The target is an ArsR family transcriptional regulator from Pseudomonadota.

Target sequence: MDKNTAVTVFESLASGVRLDIFRLLVRAAPDGCVAGQIAAELDLPPTNLSFHLKALTQSGLLTVEQEGRYLRYRANTTLMFGLVDYLTAECCNGVACVEPTLDTDPAR

Starting minibinder sequence: GARERRLRRRIGALETHIEVTAIGIEMISRLSPGEATPDNRMKKPILEAQAAAFRRMLAATRRELAS

The predicted pose of the binder on its target:
């Protein structure tokens, strides 16, 4: 995973609502949830939810499958494991290299 | 002012990184044996150490904003 992709993922998750949606779908893996189930669980208006699901899908964090008249959303765990690999690349030798990569650039 | 906006943006970025790290730890914890991804035994404690450091930085940044 390159830096631009990692920035896109972090930007998409820089929302309390989108974090809640993604965590719910991680916990519902591999089955995922239809939009109505997500709206009910998170107590979100359908139009608000639809906006966030579109953003998460466009960033690649969710996949969507048509199931009759419903859309089923799943967490893209492959992309998220790619982010884990990106975050840990410099520390994969078993040495905990905890560096605050955020402190010099607010754009991240 | 500019200082306050920079510190608040940094707080938001740190909060997001803490939550993303927590999701990564949870996903590793749910893996079954034989997953084709890299060795999760090494990555989980690395992510845990990163999350702890992010929390320390968040606390320091909040103190700086409050000063």
């Amino acid at each position: 995973m390159d830096k631009n992709t990692a920035v896109t993922v972090f930007e998409s998750l820089a929302s309390g609502v989108r974090l809640d949606i993604f965590r719910l779908l991680v916990r519902a893996a591999p089955d995922g949830c239809v939009a109505g189930q997500i709206a009910a669980e998170l107590d979100l208006p359908p139009t608000n939810l639809s906006f966030h699901l579109k953003a998460l899908t466009q960033s690649g964090l969710l996949t969507v499958e048509q199931e009759g008249r419903y859309l089923r959303y799943r967490a893209n765990t492959t992309l998220m494991f790619g982010l884990v690999d990106y975050l840990t690349a410099e520390c994969c030798n078993g040495v905990a290299c905890v560096e605050p990569t955020l402190d010099t650039d607010p754009a991240r | 002012g500019a200082r306050e906006r920079r510190l608040r943006r940094r707080i938001g970025a740190l909060e997001t990184h803490i939550e993303v790290t927590a999701i990564g730890i949870e996903m590793i914890s749910r893996l079954s044996p034989g997953e084709a991804t890299p060795d999760n035994r090494m990555k989980k404690p690395i992510l845990e150490a990163q999350a702890a450091a992010f929390r320390r930085m968040l606390a320091a940044t909040r103190r700086e904003l409050a000063s």

All structures and binding outcomes described here are computed predictions, not measurements.

The first candidate carries L47G, and its affinity for the target is estimated to be far lower than that of the starting design, which remains the template. Leu47, on the binder's second helix, rests against target Val84 and Thr88. With glycine there, no reliable binding arrangement emerges, probably because a key piece of nonpolar packing is gone and the helix is more flexible.

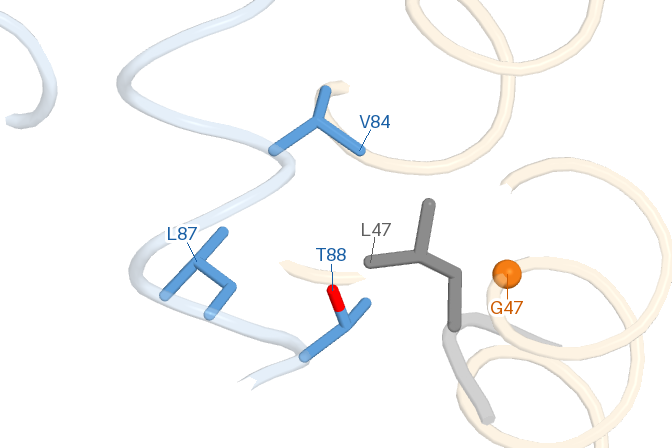
L47G beside target Val84, Leu87 and Thr88, with old side chains gray, new ones orange and target residues blue throughout the close-ups. In every panel, a dashed line is a polar contact in that particular model; the text goes by what most predictions agree on, which may be fewer bonds.

The replacement R10T is predicted to be neutral for binding. Arg10, on the binder's first helix, touches target Asp103, whereas threonine finds no lasting partner. That contact appears dispensable, and the template keeps arginine.

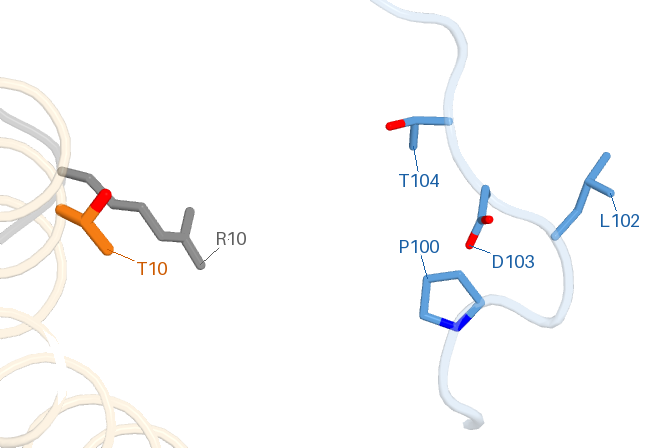
R10T near target Pro100, Leu102 and Asp103.

Relative to the template, T21R is predicted to favor complex formation. Thr21 on the binder's first helix makes no consistent contact, but arginine reaches target Leu87, plausibly using the hydrocarbon stretch of its long side chain. Binder Lys43 also gains packing against its salt-bridge partner, target Asp85. This candidate becomes the template.

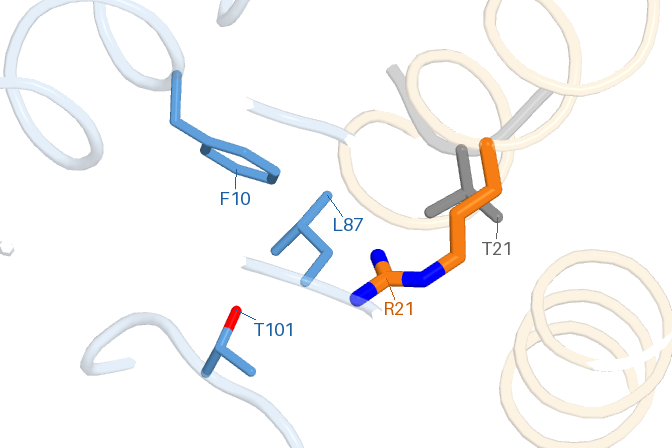
T21R with target Phe10, Leu87 and Thr101.

The R6M/E19K/K43R candidate's affinity is estimated to be far below the template's, and its placement is uncertain. Binder Arg6 has no regular partner, but Glu19 forms a salt bridge with target Arg23, as binder Lys43 does with target Asp85. Lysine at position 19 would bring like charges together, a plausible cause, although the three effects cannot be separated.

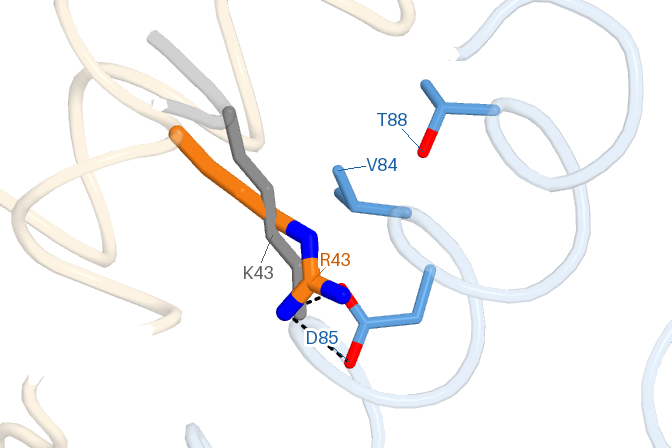
K43R beside target Val84, Asp85 and Thr88.

For I23F/R30P/Q50R, the computed verdict is strongly destabilizing for binding, with no well-defined complex. In the template, Ile23 lies against target Phe22, Arg23 and Met80, while binder Arg30 and Gln50 hydrogen-bond to the target backbone at Arg27 and Leu87, respectively. Phenylalanine may crowd its site, proline may distort the first helix, and both hydrogen bonds are put at risk.

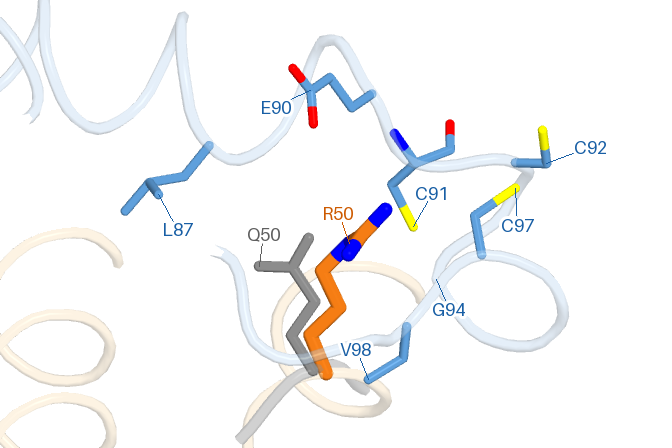
Q50R superimposed on the template's pose, near target Leu87, Cys91 and Val98.

Compared with the template, H17D/G24L/M27F is expected to favor association. On the first helix, Gly24 only grazes the target, whereas leucine settles against target Met80, Leu83 and Val84. Binder Phe27 keeps methionine's contacts with target Thr77, Met80 and Phe81, and target Val26 passes to binder Ile23, which leaves Met80. Binder Asp17 retains target Phe10 but loses Leu102. Fuller coverage of the hydrophobic patch probably explains the gain, though no replacement is tested alone. All three enter the template.

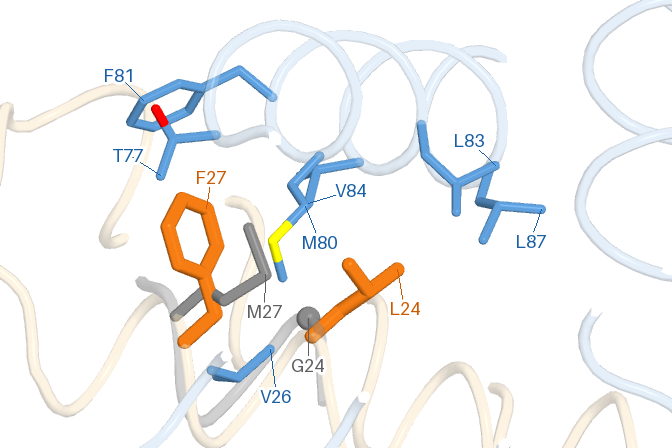
M27F and G24L among target Thr77, Met80, Phe81, Leu83 and Val84.

With R30W/Q50M/M57Y, estimated affinity falls far below that of the template, and no dependable docking is found. Binder Met57 has no persistent contact at this stage, but Arg30 and Gln50 still hydrogen-bond to the target backbone. Methionine cannot reproduce glutamine's amide and tryptophan is shaped very differently from arginine, so loss of these bonds may contribute.

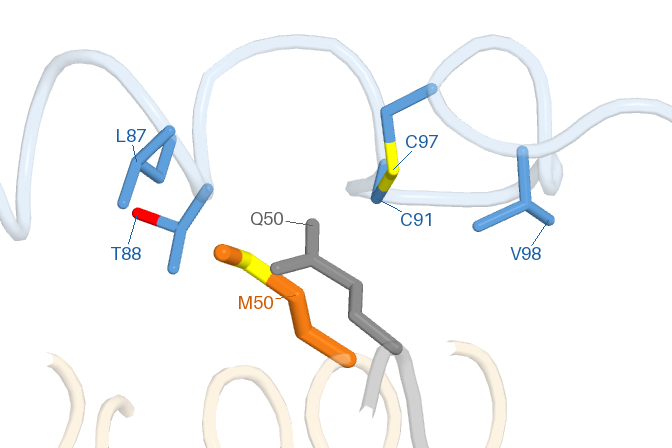
Q50M overlaid on the template's pose, with target Leu87, Thr88 and Cys91.

The combination R3Y/V20F/E64M is modelled as strongly destabilizing for binding. Binder positions 3 and 64 stay out of contact. Binder Val20 meets target Phe10 and Leu13, and phenylalanine extends this to Phe22 and Leu83. However, binder Leu24 loses target Met80 and Leu83, and binder Thr16 loses target Ala14. The ring seems to win its contacts at its neighbors' expense.

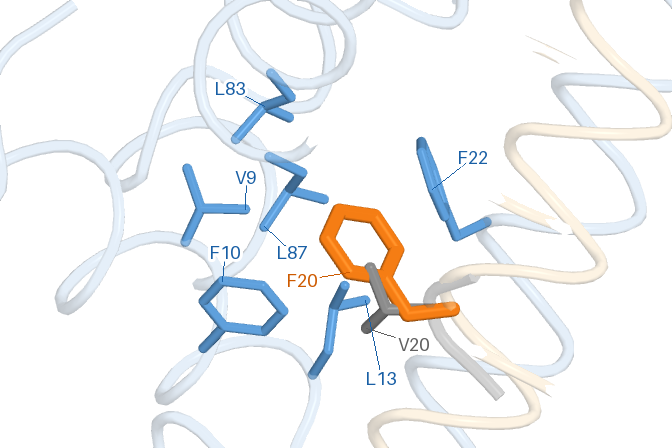
V20F among target Phe10, Leu13, Phe22 and Leu83.

Relative to the template, E19N is predicted to leave complex formation essentially unaffected. Asparagine stays against target Leu19 but gives up the salt bridge to target Arg23, while binder Ile23 also picks up target Leu19. Either the bridge contributes little or the new packing offsets its loss. The template keeps glutamate.

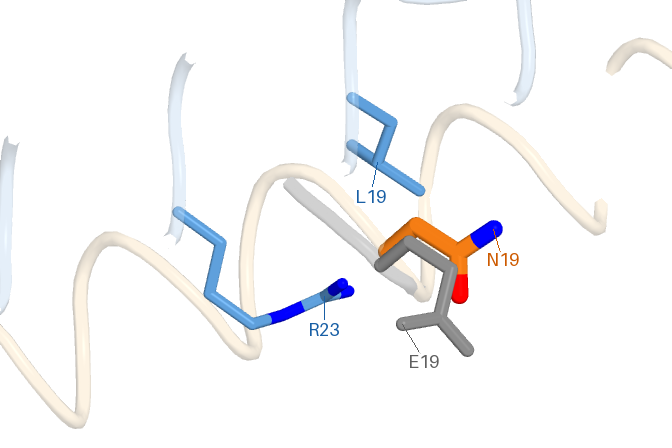
E19N beside target Leu19 and Arg23.

The affinity of D17A/F27N/M57Y is estimated to be far lower than the template's, with no trustworthy bound structure. Binder Asp17 ordinarily touches target Phe10, and binder Phe27 covers target Thr77, Met80 and Phe81. A small polar asparagine seems ill suited to the latter, largely nonpolar surface, but the other replacements may share responsibility.

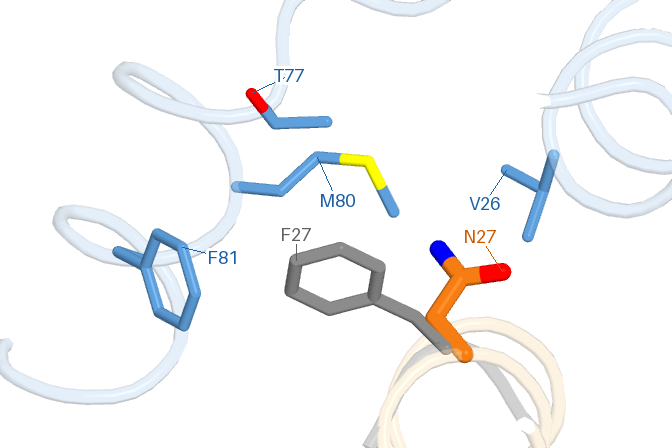
F27N placed on the template's pose, near target Thr77, Met80 and Phe81.

For R3D/D17L/F27T, the predicted verdict is a large destabilization of binding. Binder position 3 remains unengaged, and Leu17 touches target Leu102 as well as Phe10. Binder Thr27, however, holds only target Met80, losing Thr77 and Phe81, and binder Ile23 parts from target Val26. Removal of the aromatic ring is again the likeliest cause.

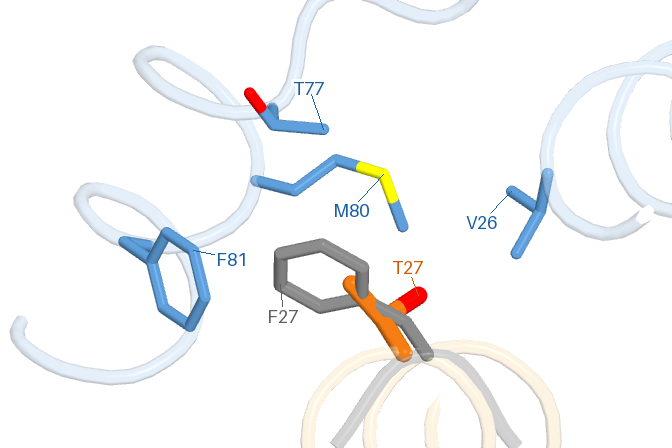
F27T with target Val26, Thr77, Met80 and Phe81.

Against the template, A53S is expected to make little difference to complex formation. Alanine at this second-helix position has no stable contact, and serine merely brushes target Val98. The replacement is not retained.

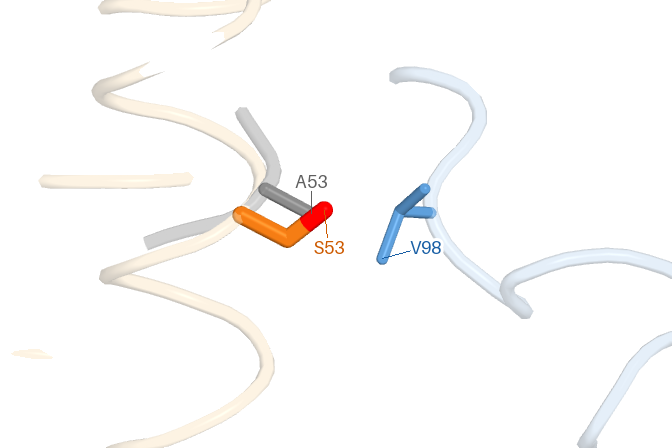
A53S near target Val98.

The A49R candidate's estimated affinity is close to that of the template. Neither side chain engages the target from this second-helix position, so the added charge apparently has nothing to act on. Alanine stays.

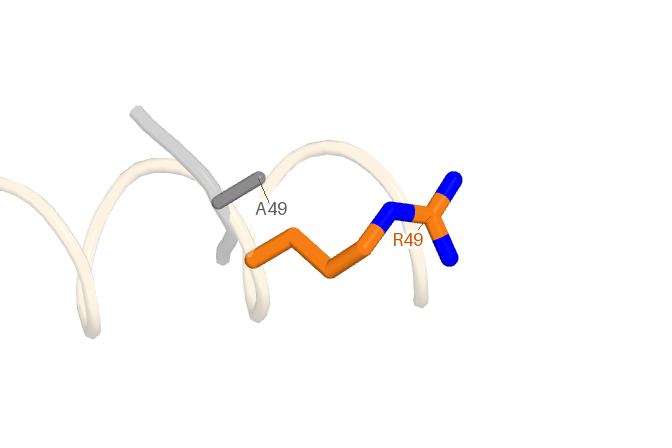
A49R, with no target residue near enough to be drawn.

The set R10H/L24V/F27L is computed to be destabilizing for binding. Binder position 10 trades its current salt bridge with target Glu99 for contact with target Pro100 and a hydrogen bond to Asp103. Binder Val24 reaches target Val84 but no longer Met80 or Leu83, and binder Leu27 gains target Val26 while also losing Met80. Reduced coverage of that methionine by the smaller side chains may underlie the decline.

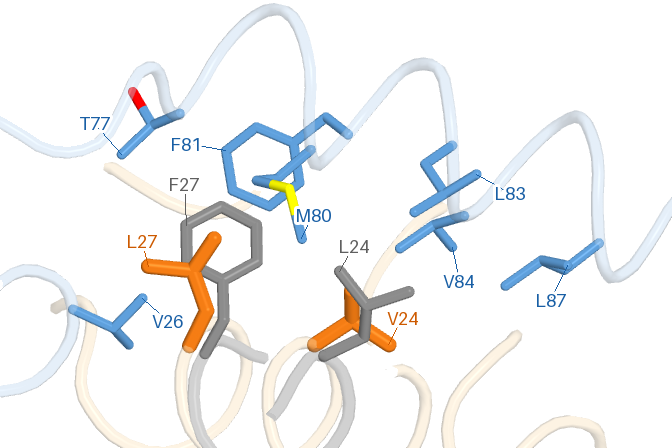
F27L and L24V among target Val26, Met80, Phe81, Leu83 and Val84.

Relative to the template, R3Q/I23W/Q50M is predicted to disfavor complex formation strongly, and the binder cannot be placed with confidence. Binder Arg3 has no regular contact to lose. Tryptophan may be too bulky where binder Ile23 fits against target Phe22, Arg23 and Val26, and Q50M again removes the amide that bonds to the backbone of target Leu87.

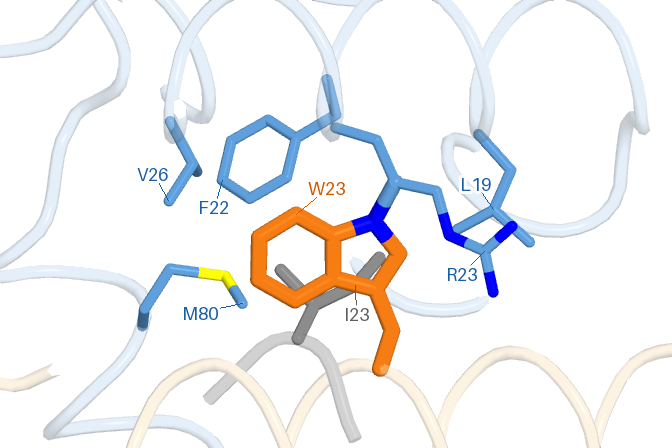
I23W near target Phe22, Arg23, Val26 and Met80.

With I28L, affinity is estimated to stay near the template's. Both isomers touch target Val84 from the first helix and appear interchangeable, even though binder Ile46 gains a contact with target Cys91. Isoleucine is kept.

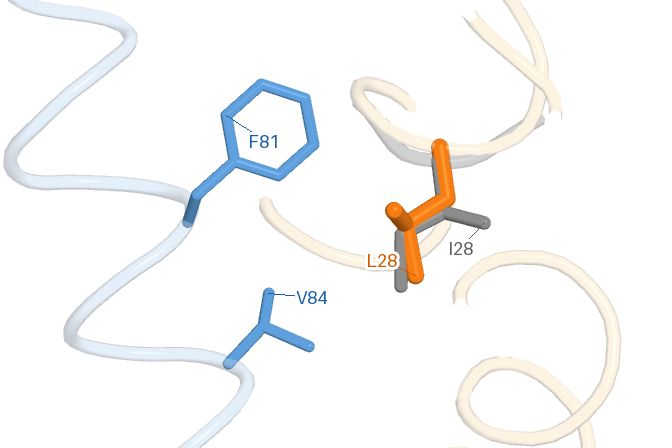
I28L beside target Phe81 and Val84.

For G34S, the modelled verdict is neutral for binding. The position lies in the loop between the binder's helices, where neither residue makes sustained contact with the target. The template is unchanged.

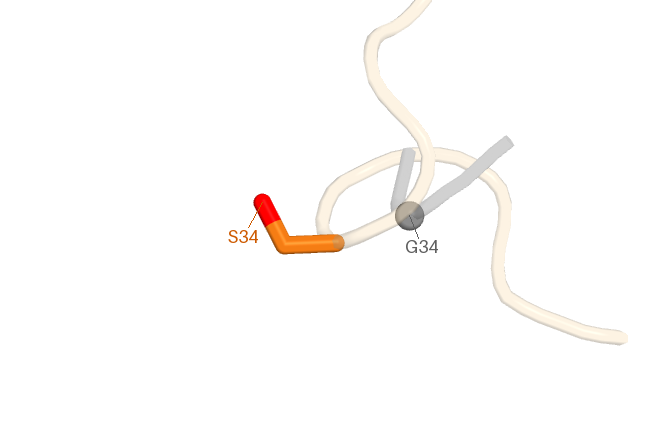
G34S, with no target residue within drawing range.

Compared with the template, D17E is predicted to leave association about the same. The longer glutamate keeps target Phe10 and reaches target Leu102, which binder Leu14 and Phe54 now also touch, while binder Thr16 loses target Ala14. The added contacts bring no evident net benefit, and aspartate remains.

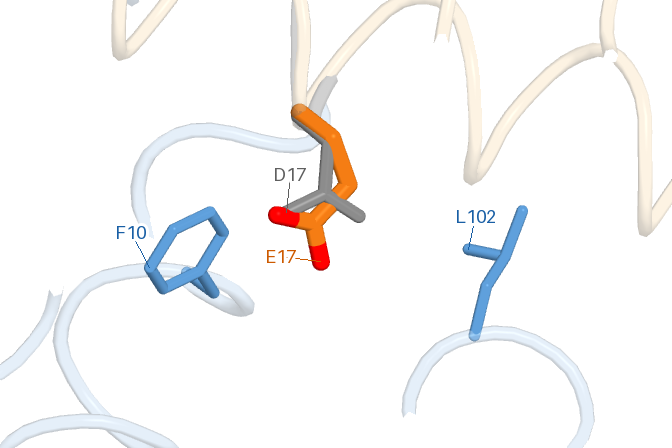
D17E with target Phe10 and Leu102.

The best design overall carries H17D/T21R/G24L/M27F. It is predicted to bind far better than the starting design, and its interface is modelled with confidence.

Final sequence: GARERRLRRRIGALETDIEVRAILIEFISRLSPGEATPDNRMKKPILEAQAAAFRRMLAATRRELAS

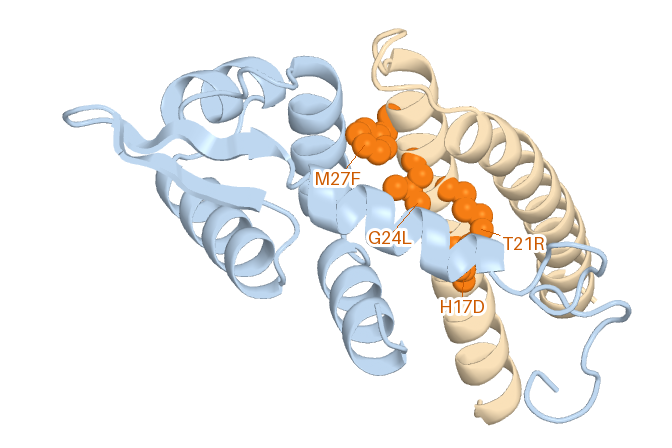
The final complex, with the target pale blue, the binder pale orange and side chains that differ from the start as orange spheres.

The predictions favor a closely fitted nonpolar face on the binder's first helix: Val20 against target Phe10 and Leu13, Ile23 against target Phe22 and Val26, Leu24 against target Met80, Leu83 and Val84, and Phe27 against target Thr77, Met80 and Phe81. Moderate aliphatic side chains seem to suit positions 20 and 23, a leucine-sized one position 24, and an aromatic ring position 27, although this evidence comes from combined replacements. Single replacements support a long side chain, arginine, at binder position 21, reaching target Leu87, and leucine at position 47, holding the second helix against target Val84 and Thr88.

Around this core, the favored design keeps binder Arg30 and Gln50 hydrogen-bonded to the target backbone, and pairs binder Glu26 and Lys43 with target Arg27 and Asp85, respectively. Binder position 19 accepts an acid or a neutral amide. The predictions argue against stripping the side chain from position 47 and, less directly, against aromatic bulk at 20 or 23, smaller or polar residues at 27, a shorter side chain at 24, positive charge at 19, and loss of the hydrogen bonds from 30 and 50.